Substitutions in an antibody Fv against a TNT domain

An arginine, with its long side chain and positively charged tip, sat between a glutamate and a glycine in a loop of the target, a TNT domain-containing protein from Burkholderiales. Every structure and binding outcome described here was computed, and nothing was measured.

Target sequence: MAHCRNDPYAEERKAAEAAGWKKPDGSVWWPPNRGFQGDPVATELQPGQQLDRYGSERGTFMATAGTPYTDRALAPGTDKIALLNNYEVAKAITVKAGPAIPWFGEQGLGTQFETEKSVGELVATGCLLRK

Starting Fv: VH: EVKLEESGGGLVQPGGSMKLSCAASGFDIRKKSMDWVRQSPEKGLEWVAEISYDGKIPAIHYAESVKGRFTVSRDDSKSSVYLQMNSLRAEDTGIYYCSGDDFKYWGQGTLVTVSA VL: QVVLTQSPGIMSASPGEKVTITCSASSSLTNMYWFQQKPGTSPKLWIYSTSKLASGVPARFRGSGSGTSYSLTISRMEAEDAATYYCQQDLIYPLTFGGGTKLEIK

Predicted structure:
């Protein structure tokens, strides 16, 4: 779909891309808005929902299981050094949900979920099951 | 073949500042969790700070006792992590370790002494 | 925060004895880390994911537990096992360590 609309992040994304996704101090130029394209929506995930995540359980971001890697807009090389971990929702959890900002040269727009507590804490309390 | 090497410790007066460095070799710190842990006779091992990323944003956390006074940072191009310590107190005295990849690797530690 | 209480604080064991060190958590956890530290050296990862031995750790070591109760067991004490052992959780911020168990050889 060709869409010539204002993207509130487009100017920053262009600057970050031109800078190789790095700020002048050498640190990673992370996307704004905690990686959400637009305002995320409070959403209750129901038991049985399948989720996955690249990386350790100390984090709070997940995706619908099987989301294409390029739709996630993760920092370059994440799929090379982090394991993809799978989870199932066991008790309803409230998350922020929305599409990922296109960033790092990836197309984004896949649905991402941000939890309040770490994935590990959600597993410890029985809200998520490791698969 | 993995090596983490802390530096920058020493003697400092209360209220002073100090910056610790941790240089990694044989180990790609990009997209890995890196932590600072300190050790003293009184408190044993105490986690101080984490710098990692969550794939979407940087993930930085601090122990309550250092929040607002310490800043952790990283420079992935130099394979290094830093701990800027401000408003130092006597209770910050200890050996500061850099640890990486979910505590799999540890450096030798650098001594920080906060004394008048 | 999650408080990890190790027991005993200090113990001695003769060569060949079975040793059990416990770590009690104030909140339910899903795994535990254990570290070994000898004087003048940094901690070494010893056991992770509750029961998995880190590289180079002798098979006489065993980790077990769930929920709020975890343990490190040495089936037969060796002189080289004398050290301080720390448990650690990394699931709930702030990350916390136990107070340590100093294990001495008789």
């Amino acid at each position: 779909m060709a869409h010539c609309r204002n993207d509130p992040y487009a100017e920053e994304r262009k600057a970050a891309e031109a800078a190789g996704w790095k700020k002048p101090d050498g640190s990673v130029w992370w996307p704004p808005n905690r990686g959400f394209q637009g305002d995320p929506v409070a959403t209750e995930l129901q038991p049985g929902q399948q989720l996955d995540r690249y990386g350790s359980e100390r984090g709070t971001f997940m995706a619908t299981a099987g989301t294409p890697y390029t739709d996630r807009a993760l920092a370059p090389g994440t799929d090379k050094i982090a394991l993809l971990n799978n989870y199932e929702v066991a008790k309803a959890i409230t998350v922020k949900a929305g599409p990922a900002i296109p960033w790092f040269g990836e197309q984004g727009l896949g649905t991402q979920f941000e939890t309040e507590k770490s994935v590990g804490e959600l597993v410890a309390t029985g809200c998520l099951l490791r698969k | 073949e993995v090596k983490l090497e802390e530096s920058g410790g020493g003697l400092v007066q209360p209220g002073g500042s100090m910056k610790l460095s941790c240089a990694a070799s044989g180990f790609d710190i990009r997209k890995k969790s890196m932590d600072w842990v300190r050790q003293s006779p009184e408190k044993g091992l105490e986690w101080v700070a984490e710098i990692s990323y969550d794939g979407k944003i940087p993930a930085i956390h601090y122990a309550e006792s250092v929040k607002g006074r310490f800043t952790v940072s990283r420079d992935d191009s130099k394979s290094s992590v830093y701990l800027q310590m401000n408003s130092l107190r006597a209770e910050d005295t200890g050996i500061y370790y850099c640890s990486g990849d979910d505590f799999k690797y540890w450096g030798q530690g650098t001594l920080v002494t906060v004394s008048a | 925060q999650v408080v990890l209480t190790q027991s005993p604080g200090i113990m001695s064991a003769s060569p060949g004895e079975k040793v059990t060190i416990t770590c009690s958590a104030s909140s339910s956890l899903t795994n535990m880390y254990w570290f070994q530290q000898k004087p003048g050296t940094s901690p070494k990862l010893w056991i992770y994911s509750t029961s998995k031995l880190a590289s180079g750790v002798p098979a006489r070591f065993r980790g077990s537990g769930s929920g709020t109760s975890y343990s490190l067991t040495i089936s037969r004490m060796e002189a080289e096992d004398a050290a301080t052992y720390y448990c650690q959780q990394d699931l709930i911020y702030p990350l916390t360590f136990g107070g340590g168990t100093k294990l001495e050889i008789k």

Binder residues carry the prefix H: for the heavy chain or L: for the light, and target residues carry none. Numbering is sequential along each chain. Each mutant was compared with the parent, the best design up to that point. The first parent was the starting Fv, which could not be placed reliably on the target.

For the mutant with E to Y at position H:50, in CDR-H2, predicted binding was worse. An acid had given way to a bulky ring, but neither design had a trustworthy pose, so contacts could not explain the result. Glutamate stayed.

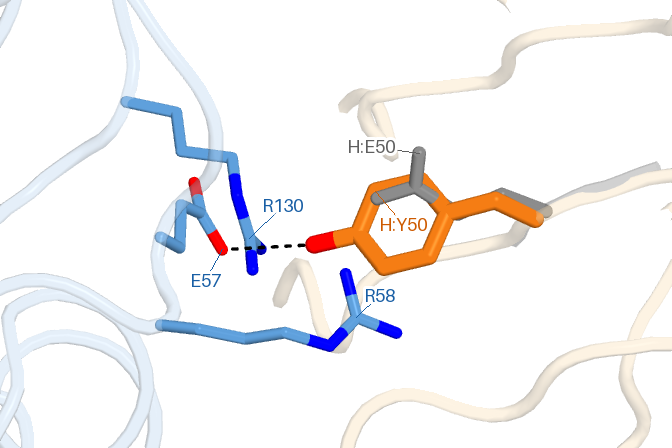
E to Y at position H:50 near target E57, R58 and R130, with the old binder laid onto the new pose, the old side chain gray, the new one orange and target residues blue. The close-ups each come from a single predicted structure, whose polar contacts are dashed; some don't hold up in repeat predictions, and the text doesn't count them.

The mutant with P to E at position H:58, set against the parent, was a stronger predicted binder. The Fv now had a definite pose, in which this CDR-H2 glutamate lay against target W30. That contact may have helped, as may freeing the backbone from proline. The substitution was kept.

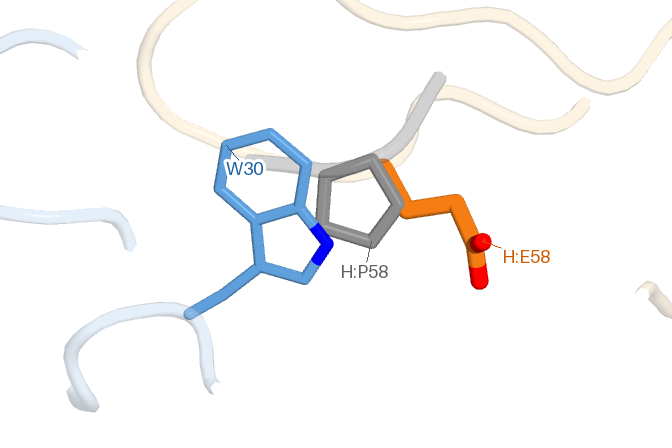
P to E at position H:58, beside target W30.

Modelled with the target, the mutant with S to D at position H:33 and K to P at position H:56 appeared a far stronger binder, and became the parent. In CDR-H1, serine had only grazed R58, whereas aspartate formed a salt bridge with it and a hydrogen bond to S56. In CDR-H2, lysine had touched F61 and L74 and hydrogen-bonded to Q112 and the R72 backbone, while proline rested on R34, G35 and F61.

Elsewhere, H:D54 gained a hydrogen bond to the F61 backbone, and like charges drew apart (H:R30 from K22, H:D75 from D25). Better charge matching probably contributed, though neither substitution was tested alone.

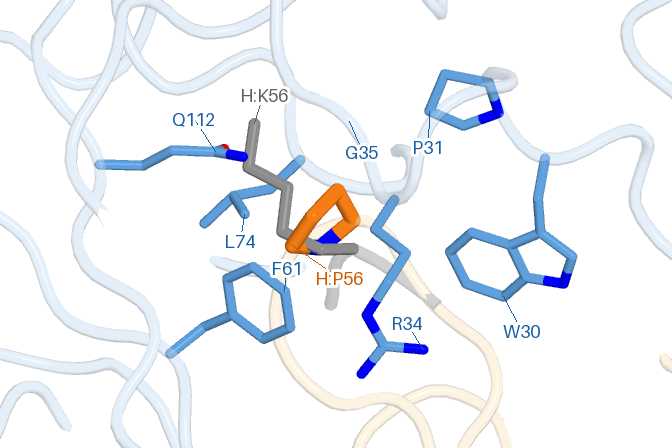
K to P at position H:56, among target R34, G35, F61, L74 and Q112.

D to Y at position H:54 with I to F at position H:57 gave a far worse predicted binder, which was discarded. The CDR-H2 aspartate had paired with R53 and hydrogen-bonded to T60 and the backbone of T60 and F61, while isoleucine lay on R34 and F61. With both made aromatic, no reliable pose remained. Loss of the polar network, added bulk or both could have been responsible.

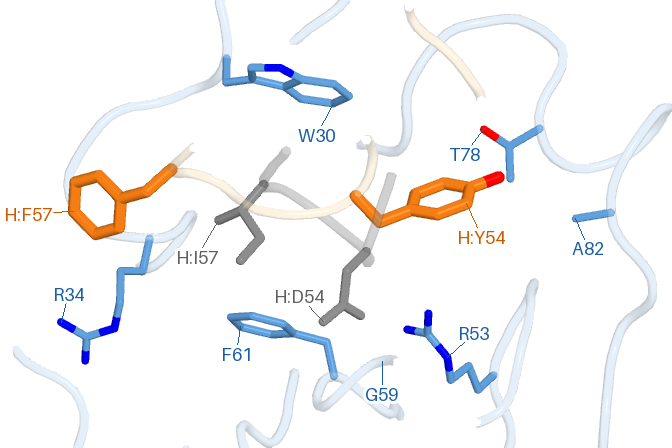
D to Y at position H:54 and I to F at position H:57, near target R34, R53, G59 and F61.

For the mutant with G to K at position H:55 and P to L at position H:56, predicted binding was far worse. Glycine had skimmed W30, R53, F61 and L74, next to the proline on R34, G35 and F61. The mutant could not be placed with confidence, perhaps because the loop lost its shape or the larger side chains did not fit. The parent stood.

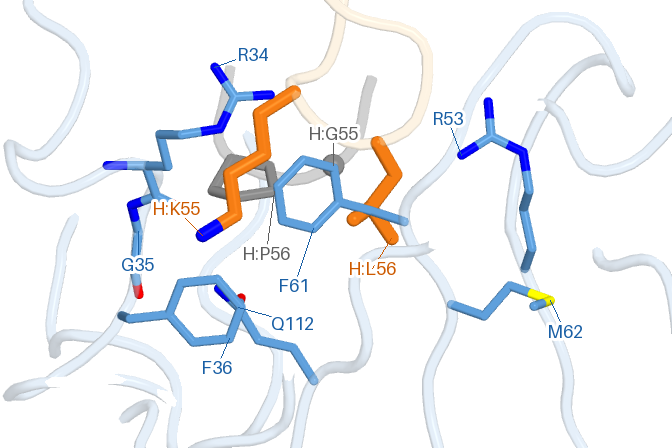
G to K at position H:55 and P to L at position H:56, laid onto the parent's pose near target R34, G35, R53 and F61.

The mutant with E to G at position H:58 and T to S at position L:30 was computed to be a far weaker binder than the parent, and was dropped. Glycine scarcely reached W30, and H:P56 lost its packing against R34. In CDR-L1, serine kept threonine's contact with A124 and added V123 and a hydrogen bond to R130. The losses pointed to the heavy-chain substitution without isolating it.

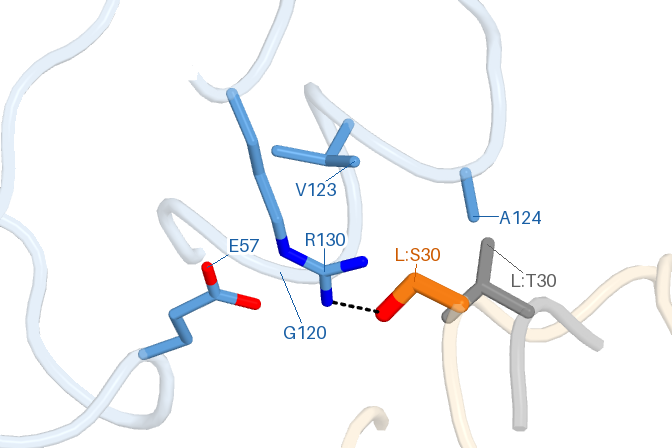
T to S at position L:30, near target V123, A124 and R130.

In the modelled complex, D to Y at position H:35 with E to Y at position H:50 seemed to make a far weaker binder. Each acid had formed a salt bridge with R58, and with two neutral rings instead, the pose became uncertain. The arginine probably needed negative charge around it, or the room that tyrosine took up. Both acids stayed.

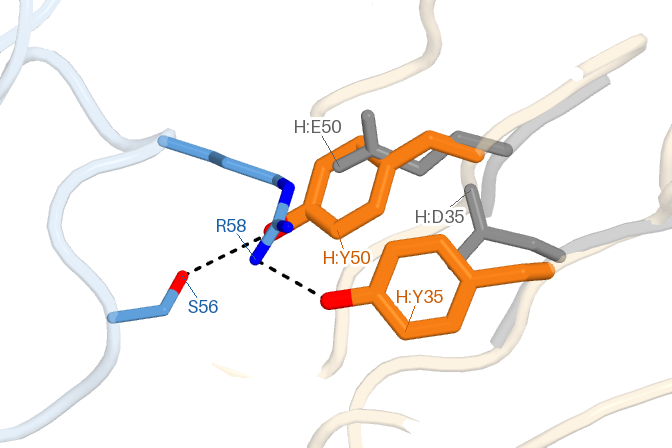
D to Y at position H:35 and E to Y at position H:50, near target S56 and R58.

K to L at position H:31 with K to R at position H:32 gave a better predicted binder, and both CDR-H1 substitutions were carried forward. H:K31 had lain against T78, I81 and A82, and leucine settled on G77 and I81. H:K32 had lacked a steady partner, but arginine also reached I81. Covering this nonpolar side chain was a plausible source of the gain, although L:D90 also came against R58.

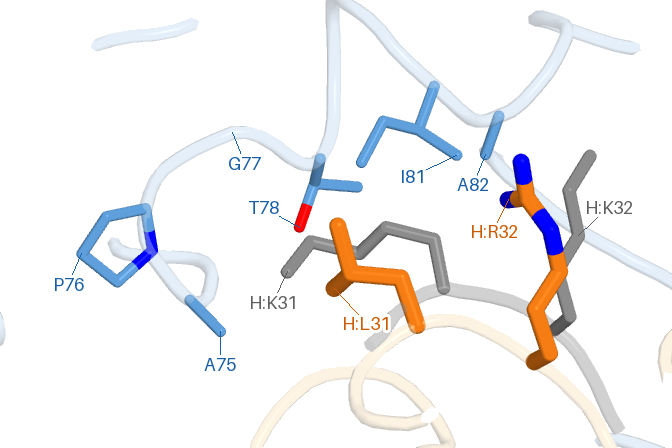
K to L at position H:31 and K to R at position H:32, near target G77, T78, I81 and A82.

For the mutant with T to V at position L:30, predicted binding was about the same. Threonine by now touched V123 and A124 and hydrogen-bonded to R130. Valine, similar in shape but lacking the hydroxyl, lay against all three, which suggested that packing could make up for that bond. The parent was retained.

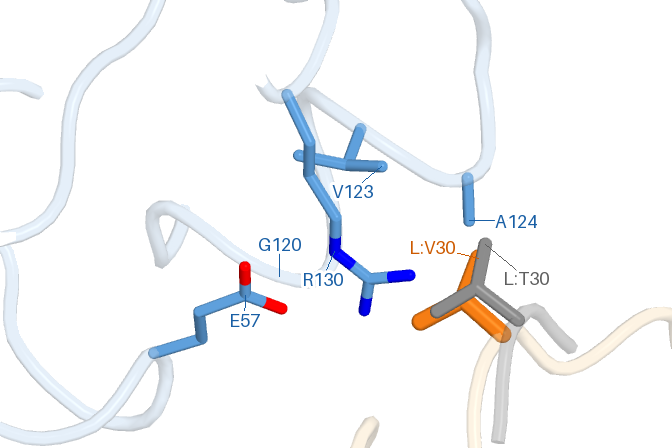
T to V at position L:30, near target V123, A124 and R130.

The mutant with G to Q at position H:55 and Y to T at position L:93, set against the parent, was a roughly equivalent predicted binder and was not kept. Where glycine had made only glancing contacts, glutamine rested on W30 and L74 and hydrogen-bonded to T78 and the A75 backbone. In CDR-L3, threonine lost tyrosine's contact with R58. Gains and losses may have cancelled.

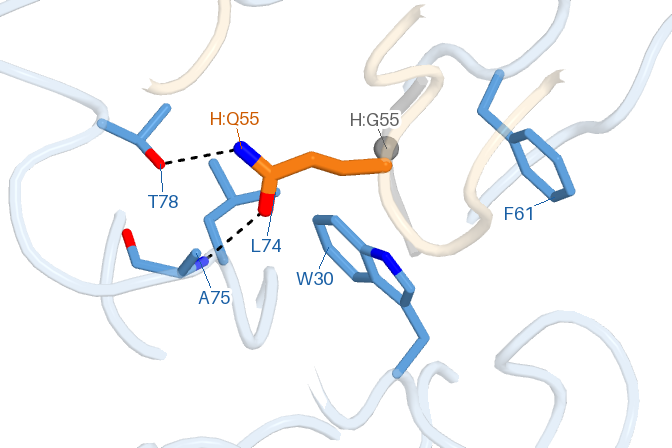
G to Q at position H:55, near target W30, L74, A75 and T78.

Modelled with the target, the mutant with T to S at position L:30 and D to N at position L:90 appeared a stronger binder, and became the parent. Serine preserved threonine's contacts and added two hydrogen bonds, one to the G120 backbone and one between its own backbone and R130. Asparagine only brushed R58, against which aspartate had packed. The new bonds were a likely explanation, and serine's presence here cast further suspicion on the earlier glycine at H:58.

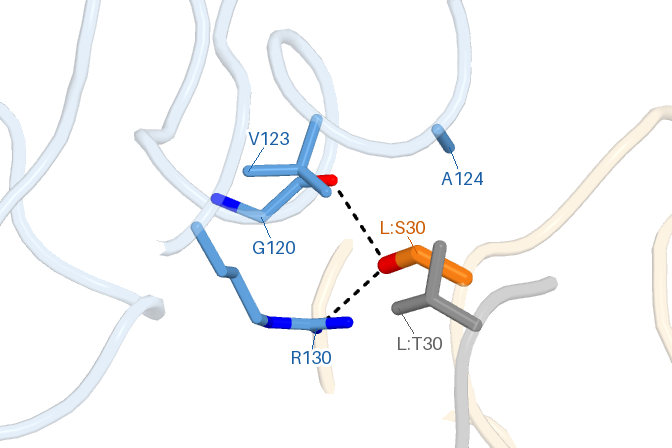
T to S at position L:30, among target G120, V123, A124 and R130.

N to S at position L:31 with L to Y at position L:95 brought no clear change in predicted binding, and neither was kept. Asparagine had hardly reached R130, and serine had no lasting contact. Tyrosine lay on R58 as leucine had and added a hydrogen bond, but H:R32 left I81, possibly offsetting it.

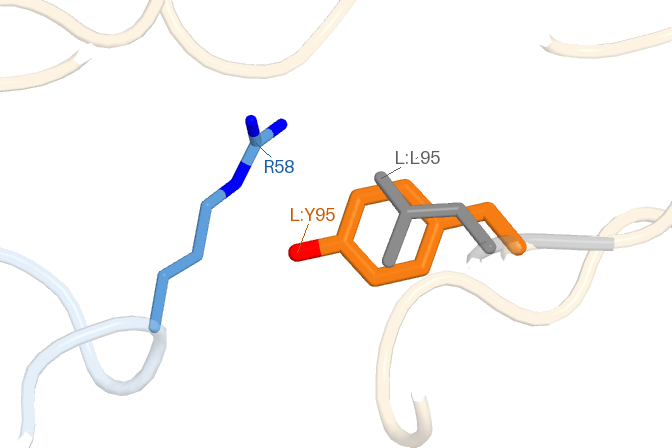
L to Y at position L:95, beside target R58.

For the mutant with D to N at position H:33 and L to V at position L:29, predicted binding was better, and both were adopted. Asparagine kept the hydrogen bond to S56 but gave up aspartate's salt bridge and packing with R58, against which H:E50 and L:L91 now settled. Either residue at L:29 merely grazed A124. The remaining acids may have sufficed for R58, but the contacts did not clearly explain the gain.

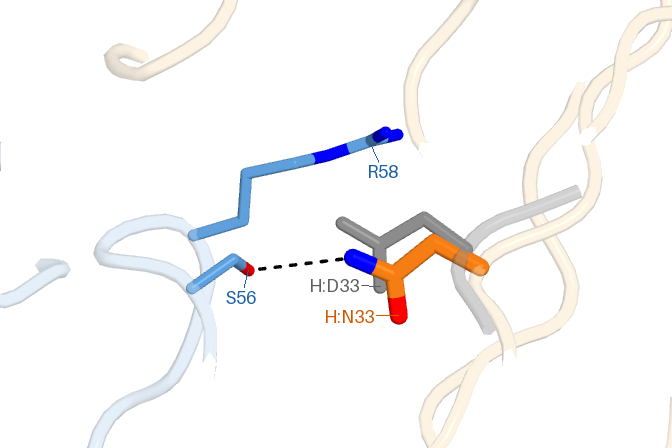
D to N at position H:33, near target S56 and R58.

The mutant with P to T at position H:56 and S to G at position L:30 was a far weaker predicted binder than the parent, and was rejected. Threonine traded proline's seat on R34, G35 and F61 for scattered, faint contacts. Glycine kept only the backbone hydrogen bond to R130. Both patches had loosened, so either could have caused the decline.

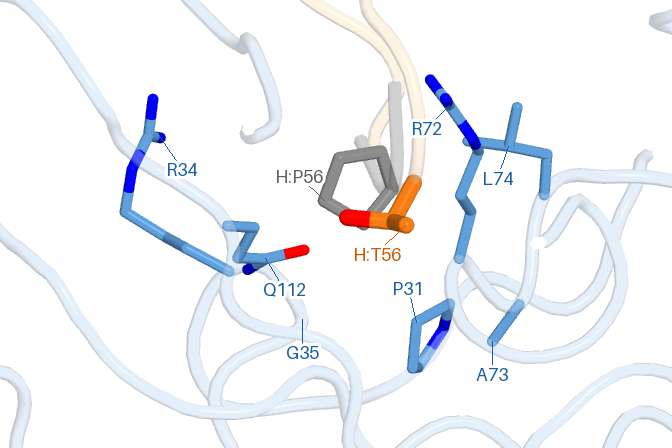
P to T at position H:56, near target R34, G35, L74 and Q112.

In the modelled complex, E to D at position H:50 with S to L at position L:28 seemed to make no difference to binding. The shorter acid lost its packing on R58 but kept the salt bridge, suggesting that charge mattered more than length. Leucine replaced serine's hydrogen bond to the A124 backbone with packing on that residue. The parent stood.

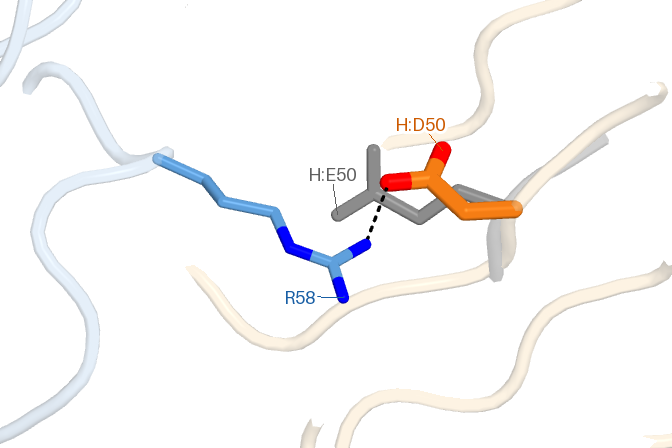
E to D at position H:50, beside target R58.

R to M at position H:32 with Y to F at position L:93 left predicted binding about unchanged, and neither was adopted. Methionine lost arginine's contact with I81, while phenylalanine lay against R58, which tyrosine by then only skimmed. One contact may have compensated for the other.

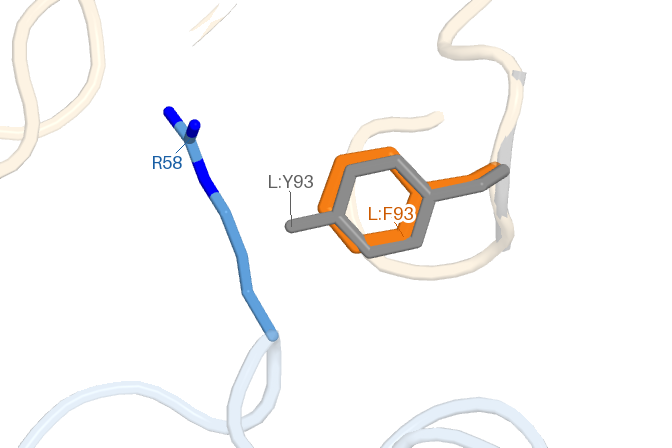
Y to F at position L:93, beside target R58.

The best design was therefore the mutant that introduced H:N33 and L:V29. It also carried H:L31, H:R32, H:P56, H:E58, L:S30 and L:N90, had a confidently modelled interface, and was predicted to bind far better than the starting Fv.

Final Fv: VH: EVKLEESGGGLVQPGGSMKLSCAASGFDIRLRNMDWVRQSPEKGLEWVAEISYDGPIEAIHYAESVKGRFTVSRDDSKSSVYLQMNSLRAEDTGIYYCSGDDFKYWGQGTLVTVSA VL: QVVLTQSPGIMSASPGEKVTITCSASSSVSNMYWFQQKPGTSPKLWIYSTSKLASGVPARFRGSGSGTSYSLTISRMEAEDAATYYCQQNLIYPLTFGGGTKLEIK

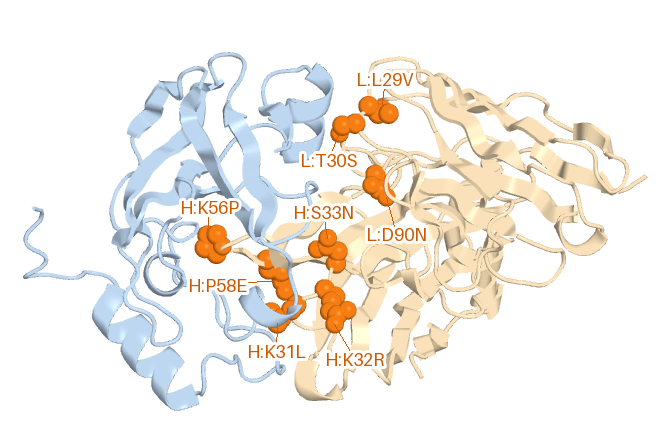
The whole final complex, with the target pale blue, the binder pale orange and side chains that differ from the start as orange spheres.

The predictions favored a binder that surrounded target R58 with acids at H:35, H:50 and H:102 and with packing from H:F103 and L:L91. Either acid appeared to serve at H:50, and neutral asparagine at H:33 sufficed to bond with S56. In CDR-H2, they favored aspartate at H:54 for R53, T60 and the F61 backbone, proline at H:56 and isoleucine at H:57 on R34 and F61, and H:Y53 and H:E58 against W30. Leucine at H:31 and arginine at H:32 covered I81, while a small hydroxyl side chain at L:30 suited the patch around G120, A124 and R130.

The predictions disfavored tyrosine in place of the acids at H:35, H:50 and H:54, leucine or threonine at H:56, lysine at H:55, phenylalanine at H:57, and glycine at H:58 or L:30. Of these, only tyrosine at H:50 was tried alone, so the other warnings rested on paired substitutions.